Engineer: The site on RlpA, a bacterial endolytic peptidoglycan transglycosylase, mixes aromatic rings with arginines, so a binder must cover greasy surface while accommodating positive charge.

The target sequence is MTRRSNPSAMVAALMLAIALGGCASTRIGPGAGVYQRGEAGYYAARFDGRTTASGETYNPHALTAAHRSLPMGSWVRVVNLDNHRHVTVRINDRGPFVHGRVIDLSAAAAKRLKMRRQGVVPVTLQILSEPH

The starting antibody Fv is VH: QVQLVQSGAEVKKPGASVKVSCKASGYTFTNSLMHWVRQAPGQGLEWMGRIIPDNGNTKYAPRLQDRVTMTRDTSTSTVYMELSSLRSEDTAVYYCARDDPSDPGFDYWGQGTTVTVSS VL: DVVMTQSPLSLPVTLGQPASISCKSSQSVEDFIGISQLNWFQQRPGQSPRRLIYEAEFRSSGVPDRFSGSGSGTDFTLKISRVEAEDVGVYYCMQDLHYPFTFGQGTRLEIK

Backbone model:
């Protein structure tokens, strides 16, 4: 149940397999520094004005993202595995809760990754910094 | 399971107002937008506007903006659409529809509320 | 306002045969990252609309794979590869990029 199938069906069962309690399998990426692997989606621009879980207003032109568990204010490098583009985003929201999806990007971040026509792309996440 | 349950049918006189409710369940109410769409008998669909439930911000179709007001109550997970100065052409079925950032595009709809405006 | 024009408005189809519905917008509904904000809905008699396709080409959960969407920019198509009796109803395209959001006039699909 994904954005391309059933977007509201929660990845909740699989979220238990992500870095939260037994999520070692989602950290399979080769090489040092990969925190998580999965699919990325994005927030459409019309959601501009919605308050994120951090209390900010969603700005589709800012480089931000939603993640289920990373601290608000964390900086994450996202690598599109299909085309090897990357973008660095700040976590300011919670979610996504869709099976296989690990991050939802702002529209601007999705543009930098060249996600158009794909909608959902395989990515790796690398934590660059966390707030104190 | 996401559900949108609307208030019952209304019969109104021209010049009156109607307020239709839409109670949401099965998801975090403040994470999604809520839209209102109406359908006159035998006609197509007309978007009326939307509300952002977390902060109450609205955007209305220009044809209706002087007569429509959308509000919400986060404690009951309910949105409201009020249409004033009713005319016979406002006779329609009124739907609420959810628009979630992770699954956008009106993925769930209410059952509809018939509003009849007659003299 | 963006005008959404569907054709045909009435579509009689023999069971088991394909059906195709066109939707054209008066201006591009492609967002700034290149994704068309175009949805398809089915309304069966007496029911609320049901989303079939979002972002021009992606099928909603629970929608049979005989439904497919295609197109970009201003020109979009919904196809049903083999029409079944349960497919009777009215089909609408809708753009959700430019306020106010707008629907096509609807295409009534009937079994002939």
């Amino acid at each position: 149940m994904t954005r391309r199938s059933n977007p509201s069906a929660m990845v909740a069962a699989l979220m238990l397999a992500i870095a939260l309690g037994g999520c070692a399998s989602t950290r399979i990426g080769p090489g040092a520094g990969v925190y998580q692997r999965g699919e990325a989606g994005y927030y459409a621009a019309r959601f501009d004005g919605r308050t994120t879980a951090s209390g900010e207003t969603y700005n589709p032109h800012a480089l931000t993202a939603a993640h289920r568990s990373l601290p608000m204010g964390s900086w994450v490098r996202v690598v599109n595995l299909d085309n090897h583009r990357h973008v660095t985003v700040r976590i300011n929201d919670r979610g996504p809760f869709v099976h296989g999806r690990v991050i939802d990007l702002s529209a601007a971040a999705a543009k930098r990754l060249k996600m158009r026509r794909q909608g959902v792309v395989p990515v790796t996440l690398q934590i660059l910094s966390e707030p104190h | 399971q996401v559900q949108l349950v609307q208030s019952g049918a209304e019969v109104k006189k021209p010049g009156a107002s109607v307020k239709v409710s839409c109670k949401a369940s099965g998801y975090t109410f403040t994470n999604s937008l809520m839209h209102w769409v109406r359908q006159a008998p035998g006609q197509g669909l007309e978007w009326m506007g939307r509300i952002i439930p977390d902060n109450g911000n609205t955007k209305y179709a220009p044809r209706l903006q002087d007569r429509v007001t959308m509000t919400r109550d986060t404690s009951t997970s309910t949105v409201y659409m009020e249409l004033s100065s009713l005319r016979s052409e406002d006779t329609a079925v009124y739907y609420c529809a959810r628009d979630d950032p992770s699954d956008p595009g009106f993925d769930y709809w209410g059952q509809g509320t018939t509003v009849t405006v007659s003299s | 306002d963006v005008v959404m024009t569907q054709s045909p408005l009435s579509l009689p189809v023999t069971l088991g045969q394909p059906a195709s519905i066109s939707c054209k917008s008066s201006q591009s509904v492609e967002d700034f990252i290149g994704i068309s904000q175009l949805n398809w809905f089915q309304q069966r008699p007496g029911q609320s609309p049901r989303r079939l396709i979002y972002e021009a080409e992606f099928r909603s959960s629970g929608v049979p794979d005989r439904f497919s969407g295609s197109g970009s920019g201003t020109d979009f198509t919904l196809k049903i590869s083999r029409v079944e009796a349960e497919d009777v109803g009215v089909y609408y395209c809708m753009q959700d990029l430019h306020y106010p959001f707008t629907f096509g006039q609807g295409t009534r699909l009937e079994i002939k």

Analyst: Every structure here is a model, and each effect on binding is computed from those models rather than measured. Numbering is sequential along each chain. Binder residues carry VH or VL, and all others belong to the target.

Engineer: The first step combines VH Asp99→Ser in CDR-H3 with VL Glu55→Arg and VL Glu57→Asp in CDR-L2. What happens?

Analyst: Predicted affinity falls sharply, and no reliable complex emerges. VH Asp99 forms a salt bridge with Arg46 that serine cannot keep, and the new arginine adds positive charge near a basic surface. Either could contribute.

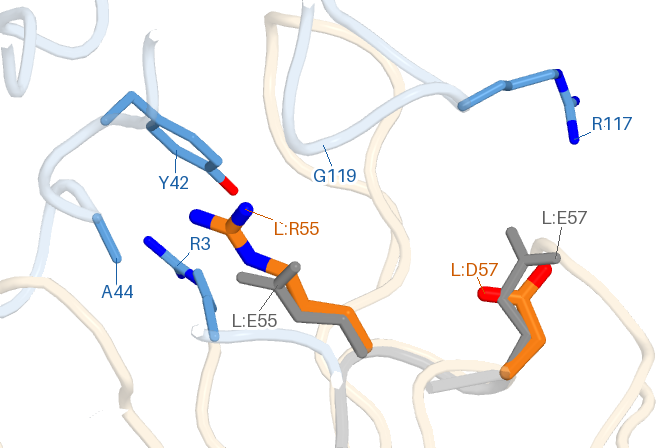
VL Glu55→Arg and VL Glu57→Asp are laid onto the earlier pose near Tyr42 and Arg117, with old side chains gray, new ones orange and target residues blue. These views use one predicted model apiece and draw its polar contacts as dashes; some don't hold up in repeat predictions, and the text doesn't count them.

Engineer: What about VH Ser102→Arg, VL Phe32→Ile and VL Ser60→Ala?

Analyst: The set is predicted to be very harmful, leaving the binding mode uncertain. VH Ser102 hydrogen-bonds to Asp104 and Arg101, while VL Phe32 in CDR-L1 covers His61, Ala107, Ala108 and Lys111. Crowding one site or losing the ring at the other could be responsible. VL Ser60 has no lasting contact.

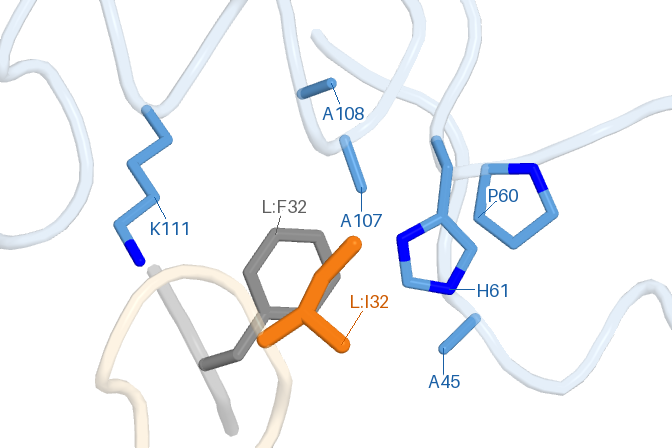
VL Phe32→Ile is shown beside His61, Ala107 and Lys111.

Engineer: And VH Arg98→Asn, VH Ser102→Asp and VL Phe58→Ile?

Analyst: Predicted affinity falls steeply, with no dependable structure. The new aspartate may repel Asp104, but VL Phe58 also gives up a ring that rests on Gln118, and VH Arg98, though without a steady target partner, might support CDR-H3.

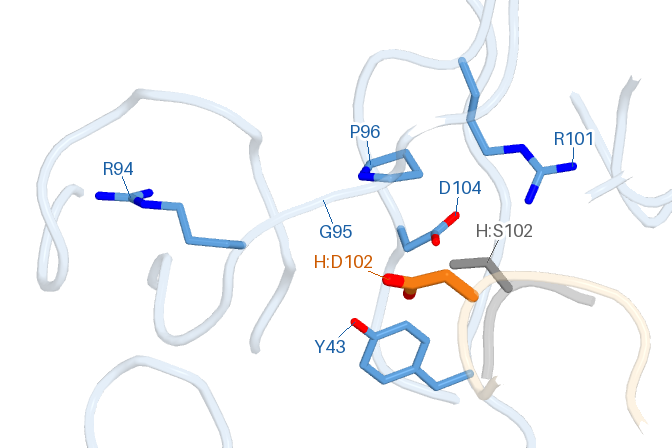
VH Ser102→Asp is laid onto the earlier pose near Arg101 and Asp104.

Engineer: How does VH Leu33→Tyr in CDR-H1 fare?

Analyst: It is predicted to be helpful and becomes the incumbent. Tyrosine keeps leucine's contact with Phe47 and adds hydrogen bonds to the backbone of Phe47, Gly49 and Arg50. The pose shifts: VH Asn31 bonds to Arg50 and VH Pro101 makes a backbone hydrogen bond with Ala44, while VH Ser102 loses its bonds. The gain may reflect this whole rearrangement.

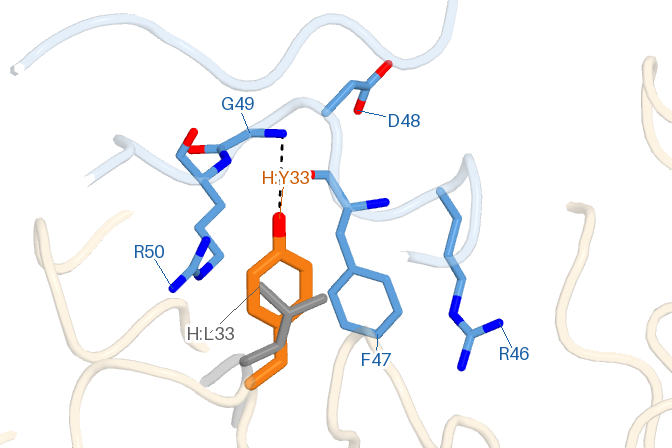
VH Leu33→Tyr is shown with Phe47, Gly49 and Arg50.

Engineer: What does VL Phe101→Ala in CDR-L3 do?

Analyst: Predicted affinity falls. The ring lies against Arg46, which alanine no longer reaches. An aromatic face probably helps hold that arginine beside its acidic partners.

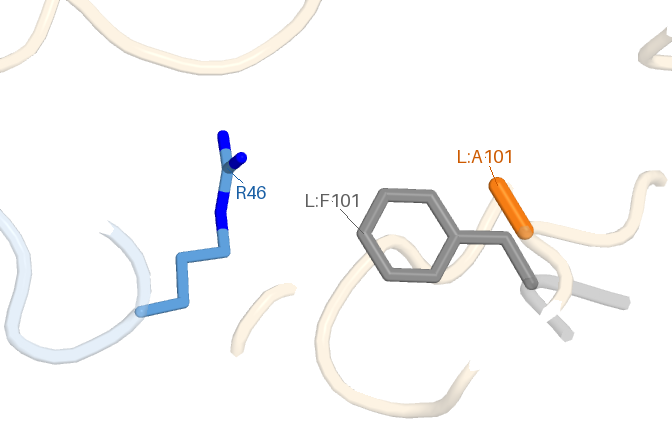
VL Phe101→Ala is shown beside Arg46.

Engineer: The next step is VH Gly105→Tyr, VL Ile35→Leu and VL Arg59→Leu.

Analyst: Together they are predicted to be very harmful, and the antibody cannot be placed with confidence. VH Gly105 grazes Arg46, so tyrosine may lack room there. VL Ile35 only brushes Tyr42 and Arg116, and VL Arg59 has no steady contact, but neither mutation can be ruled out.

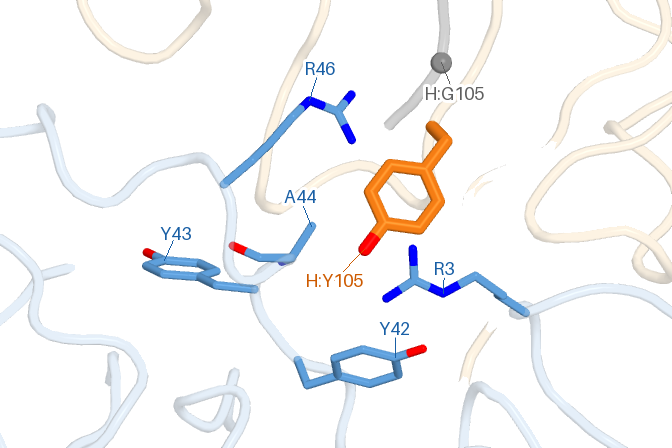
VH Gly105→Tyr is laid onto the earlier pose near Ala44 and Arg46.

Engineer: And VH Pro101→Trp in CDR-H3?

Analyst: That is predicted to be harmful. Tryptophan keeps contact with Tyr43 and Phe47 and reaches Arg50, but the backbone bond to Ala44 disappears, as do the bonds from VH Asn31 to Arg50. Proline's compact, rigid shape seems to matter more than added surface.

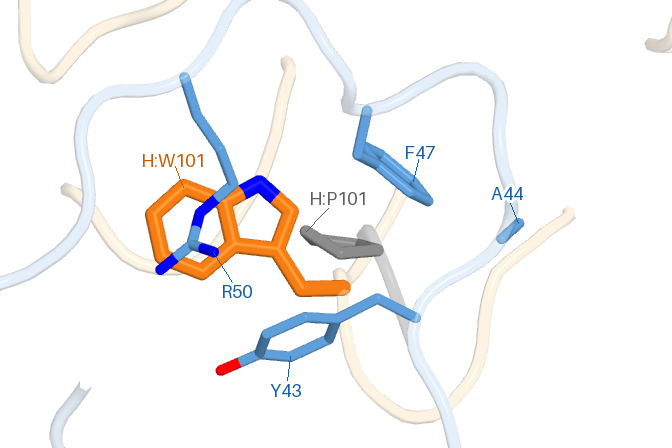
VH Pro101→Trp is shown among Tyr43, Ala44, Phe47 and Arg50.

Engineer: What about VH Asp99→Phe alone?

Analyst: Predicted affinity falls a long way, with no trustworthy pose. Aspartate touches Phe47 and pairs with Arg46. Phenylalanine is bulkier and uncharged, which suggests this position needs a small acid.

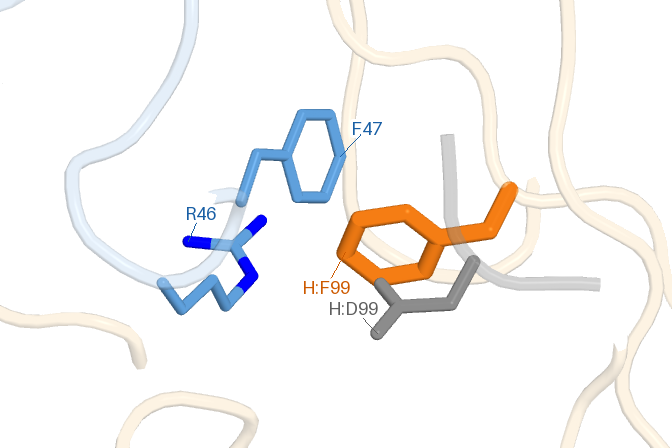
VH Asp99→Phe is shown with Arg46 and Phe47.

Engineer: How about VH Tyr33→Trp, VL Glu55→Asp and VL Phe58→Leu?

Analyst: Predicted affinity rises, and all three mutations enter the incumbent. Tryptophan stays against Phe47 without tyrosine's hydrogen bonds, and the shorter aspartate loses a bond to Tyr42. Leucine meets Gln118 and Gly119 where phenylalanine met Arg117, while VL Ile33 gains contact with Arg116. Better fit may outweigh the lost bonds, but no single mutation can take the credit.

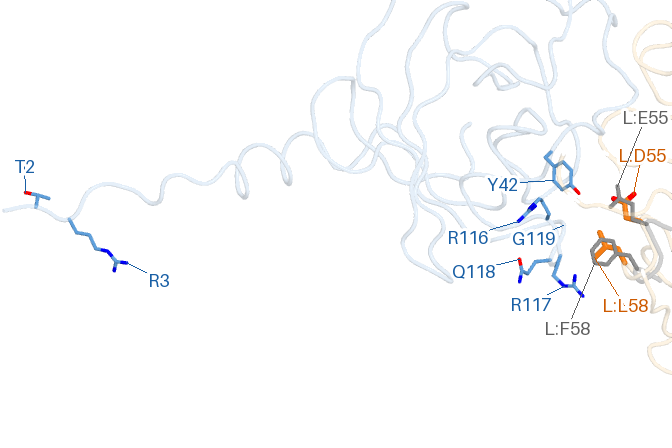
VL Phe58→Leu and VL Glu55→Asp are shown near Tyr42, Arg117, Gln118 and Gly119.

Engineer: What follows from VH Asp100→Ser, VL Ile33→Leu and VL Gln37→Arg?

Analyst: This step is predicted to be harmful. Glutamine skims Arg46, and its replacement puts a like charge close by. Leucine keeps Ala107 and a backbone bond to Arg116, but stops nestling against Lys111 and Arg116. Repulsion and looser packing are both plausible, while the VH position remains marginal to Phe47.

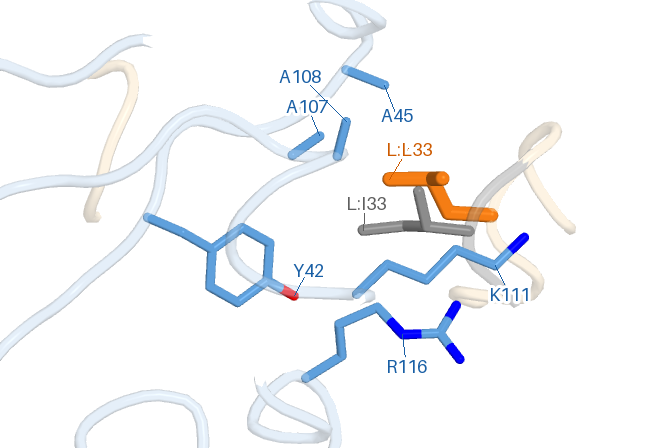
VL Ile33→Leu is shown with Ala107, Lys111 and Arg116.

Engineer: And VH Pro101→Ile, VH Pro104→Asn and VL Asp31→Thr?

Analyst: Predicted affinity falls heavily, and no convincing complex forms. The prolines fit against Tyr43, Ala44, Phe47 and Arg50, so replacing both may loosen CDR-H3. VL Asp31 has only a glancing contact with Ala45.

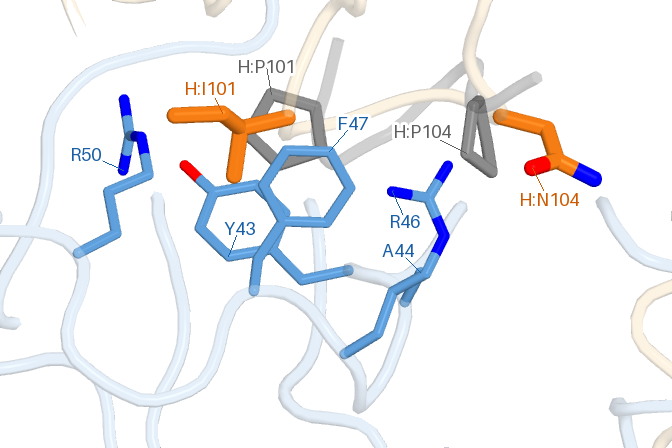
VH Pro101→Ile and VH Pro104→Asn are laid onto the earlier pose near Tyr43, Ala44 and Phe47.

Engineer: What about VH Asp100→Asn, VL Phe32→Tyr and VL Ile33→Leu?

Analyst: They are predicted to be harmful. Tyrosine bonds to Asp48 but leaves Pro60, His61 and Ala107, and leucine loses Lys111 and Arg116. Asparagine stays peripheral. New CDR-H1 contacts with Phe97 and Arg94 apparently fail to compensate.

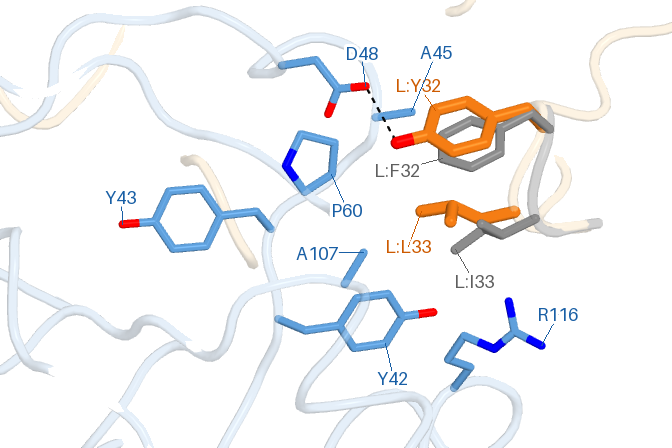
VL Ile33→Leu and VL Phe32→Tyr are shown near Ala45, Asp48 and Ala107, with the old binder laid onto the new pose.

Engineer: How does VH Trp33→Val fare?

Analyst: Predicted affinity falls sharply. Valine still touches Phe47, but VH Asn31 loses its bond to Arg50 and VH Pro101 its bond to Ala44, while CDR-H2 gains bonds to Gly49 and Thr51. That resembles the starting arrangement with leucine, suggesting that a large aromatic here seats the neighbouring loops better.

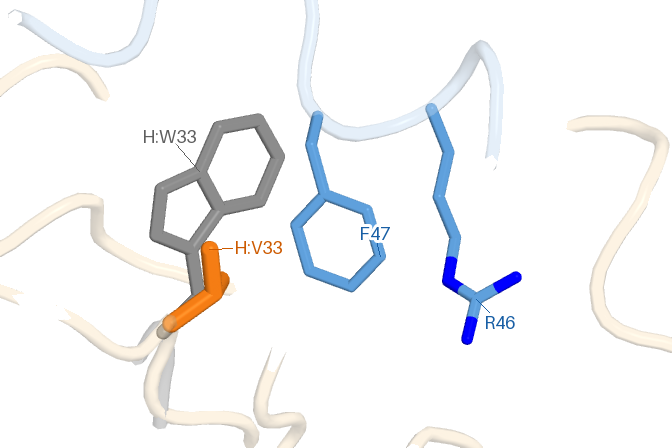
VH Trp33→Val is shown beside Arg46 and Phe47.

Engineer: And VH Ser102→Tyr?

Analyst: It is predicted to be very harmful. In the incumbent, serine touches Tyr43 and again bonds to Asp104, and tyrosine does both too. VH Pro101 loses Arg50, but other contacts appear, so the contacts do not explain so large a drop.

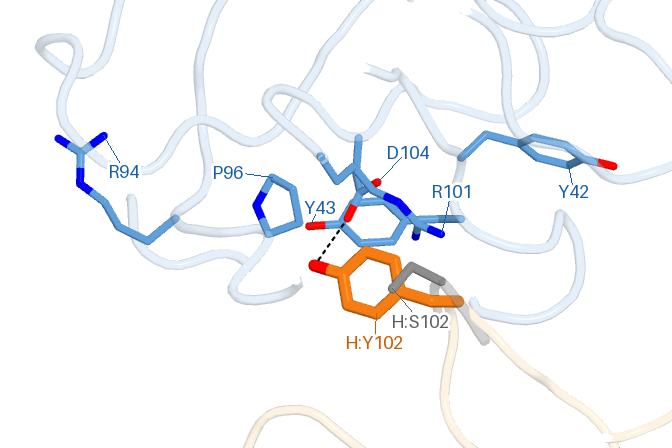
VH Ser102→Tyr is shown with Tyr43 and Asp104.

Engineer: What of VH Asn31→Trp, VH Pro101→Leu and VH Ser102→Ile?

Analyst: Predicted affinity falls greatly, and the pose is unresolved. Isoleucine cannot replace serine's hydroxyl at Asp104, leucine lacks proline's constraint, and tryptophan adds bulk near Arg50. Their shares cannot be separated.

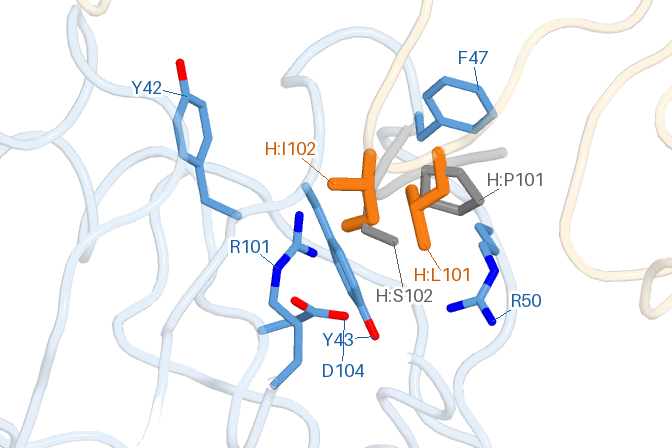
VH Pro101→Leu and VH Ser102→Ile are shown near Tyr43, Phe47 and Asp104.

Engineer: What does VH Asp54→Gln in CDR-H2 do?

Analyst: It is predicted to be harmless but no better, so the incumbent stays. Aspartate hardly reaches Thr51, whereas glutamine lies against it and bonds to its backbone. VL Leu58 meanwhile loses Gln118, possibly offsetting that gain.

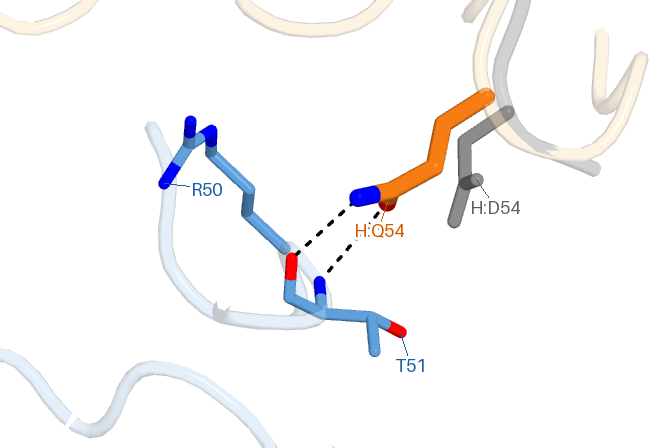
VH Asp54→Gln is shown beside Arg50 and Thr51.

Engineer: And VL Phe32→Ser?

Analyst: That mutation is predicted to be very harmful. The ring spans Ala45, Pro60, His61 and Ala107, while serine merely grazes Ala45 and His61. Packing is also lost between VL Ile33 and Arg116 and between VL Phe101 and Arg46, so the ring probably anchors VL more broadly.

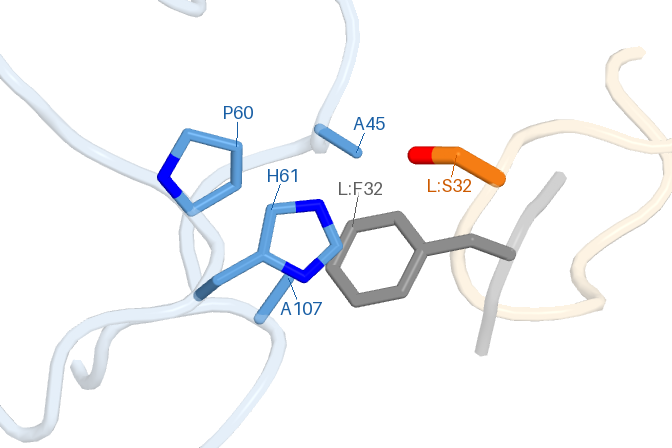
VL Phe32→Ser is shown with Ala45, Pro60, His61 and Ala107.

Engineer: Which design is best overall?

Analyst: The one from step nine, which differs from the start by VH Leu33→Trp, VL Glu55→Asp and VL Phe58→Leu. Its predicted affinity is far higher than the starting design's, with moderate confidence in the modelled interface.

Its sequence is VH: QVQLVQSGAEVKKPGASVKVSCKASGYTFTNSWMHWVRQAPGQGLEWMGRIIPDNGNTKYAPRLQDRVTMTRDTSTSTVYMELSSLRSEDTAVYYCARDDPSDPGFDYWGQGTTVTVSS VL: DVVMTQSPLSLPVTLGQPASISCKSSQSVEDFIGISQLNWFQQRPGQSPRRLIYDAELRSSGVPDRFSGSGSGTDFTLKISRVEAEDVGVYYCMQDLHYPFTFGQGTRLEIK

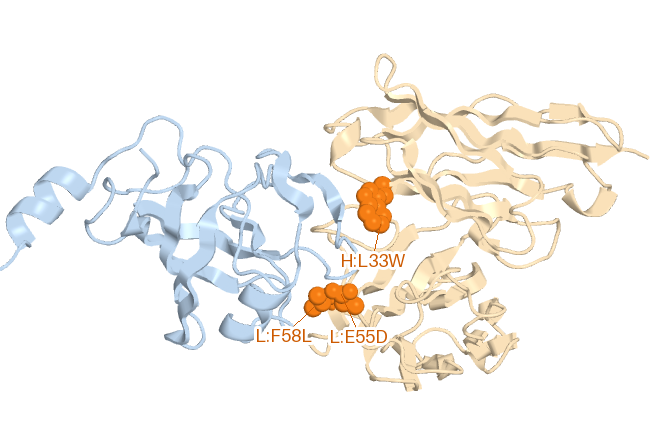
The whole final complex shows the target in pale blue and the binder in pale orange, with side chains that differ from the start as orange spheres.

Engineer: So what does this target want from a binder?

Analyst: The predictions favor surrounding Arg46 with acids and a ring, supplied by VH Asp99, VL Asp96 and VL Phe101. They favor a large aromatic at VH position 33 against Phe47, and phenylalanine at VL position 32 over Pro60, His61 and Ala107. CDR-H3 does best with rigid VH Pro101 by Tyr43 and Ala44, and small, polar VH Ser102 by Asp104. Support for VL Ile33 and VL Leu58 is weaker, since those positions change only in combinations.

They disfavor stripping those rings, putting bulk into CDR-H3 and, less certainly, placing positive charge beside Arg46. An extra hydrogen bond at the edge, as with Thr51, need not raise predicted affinity.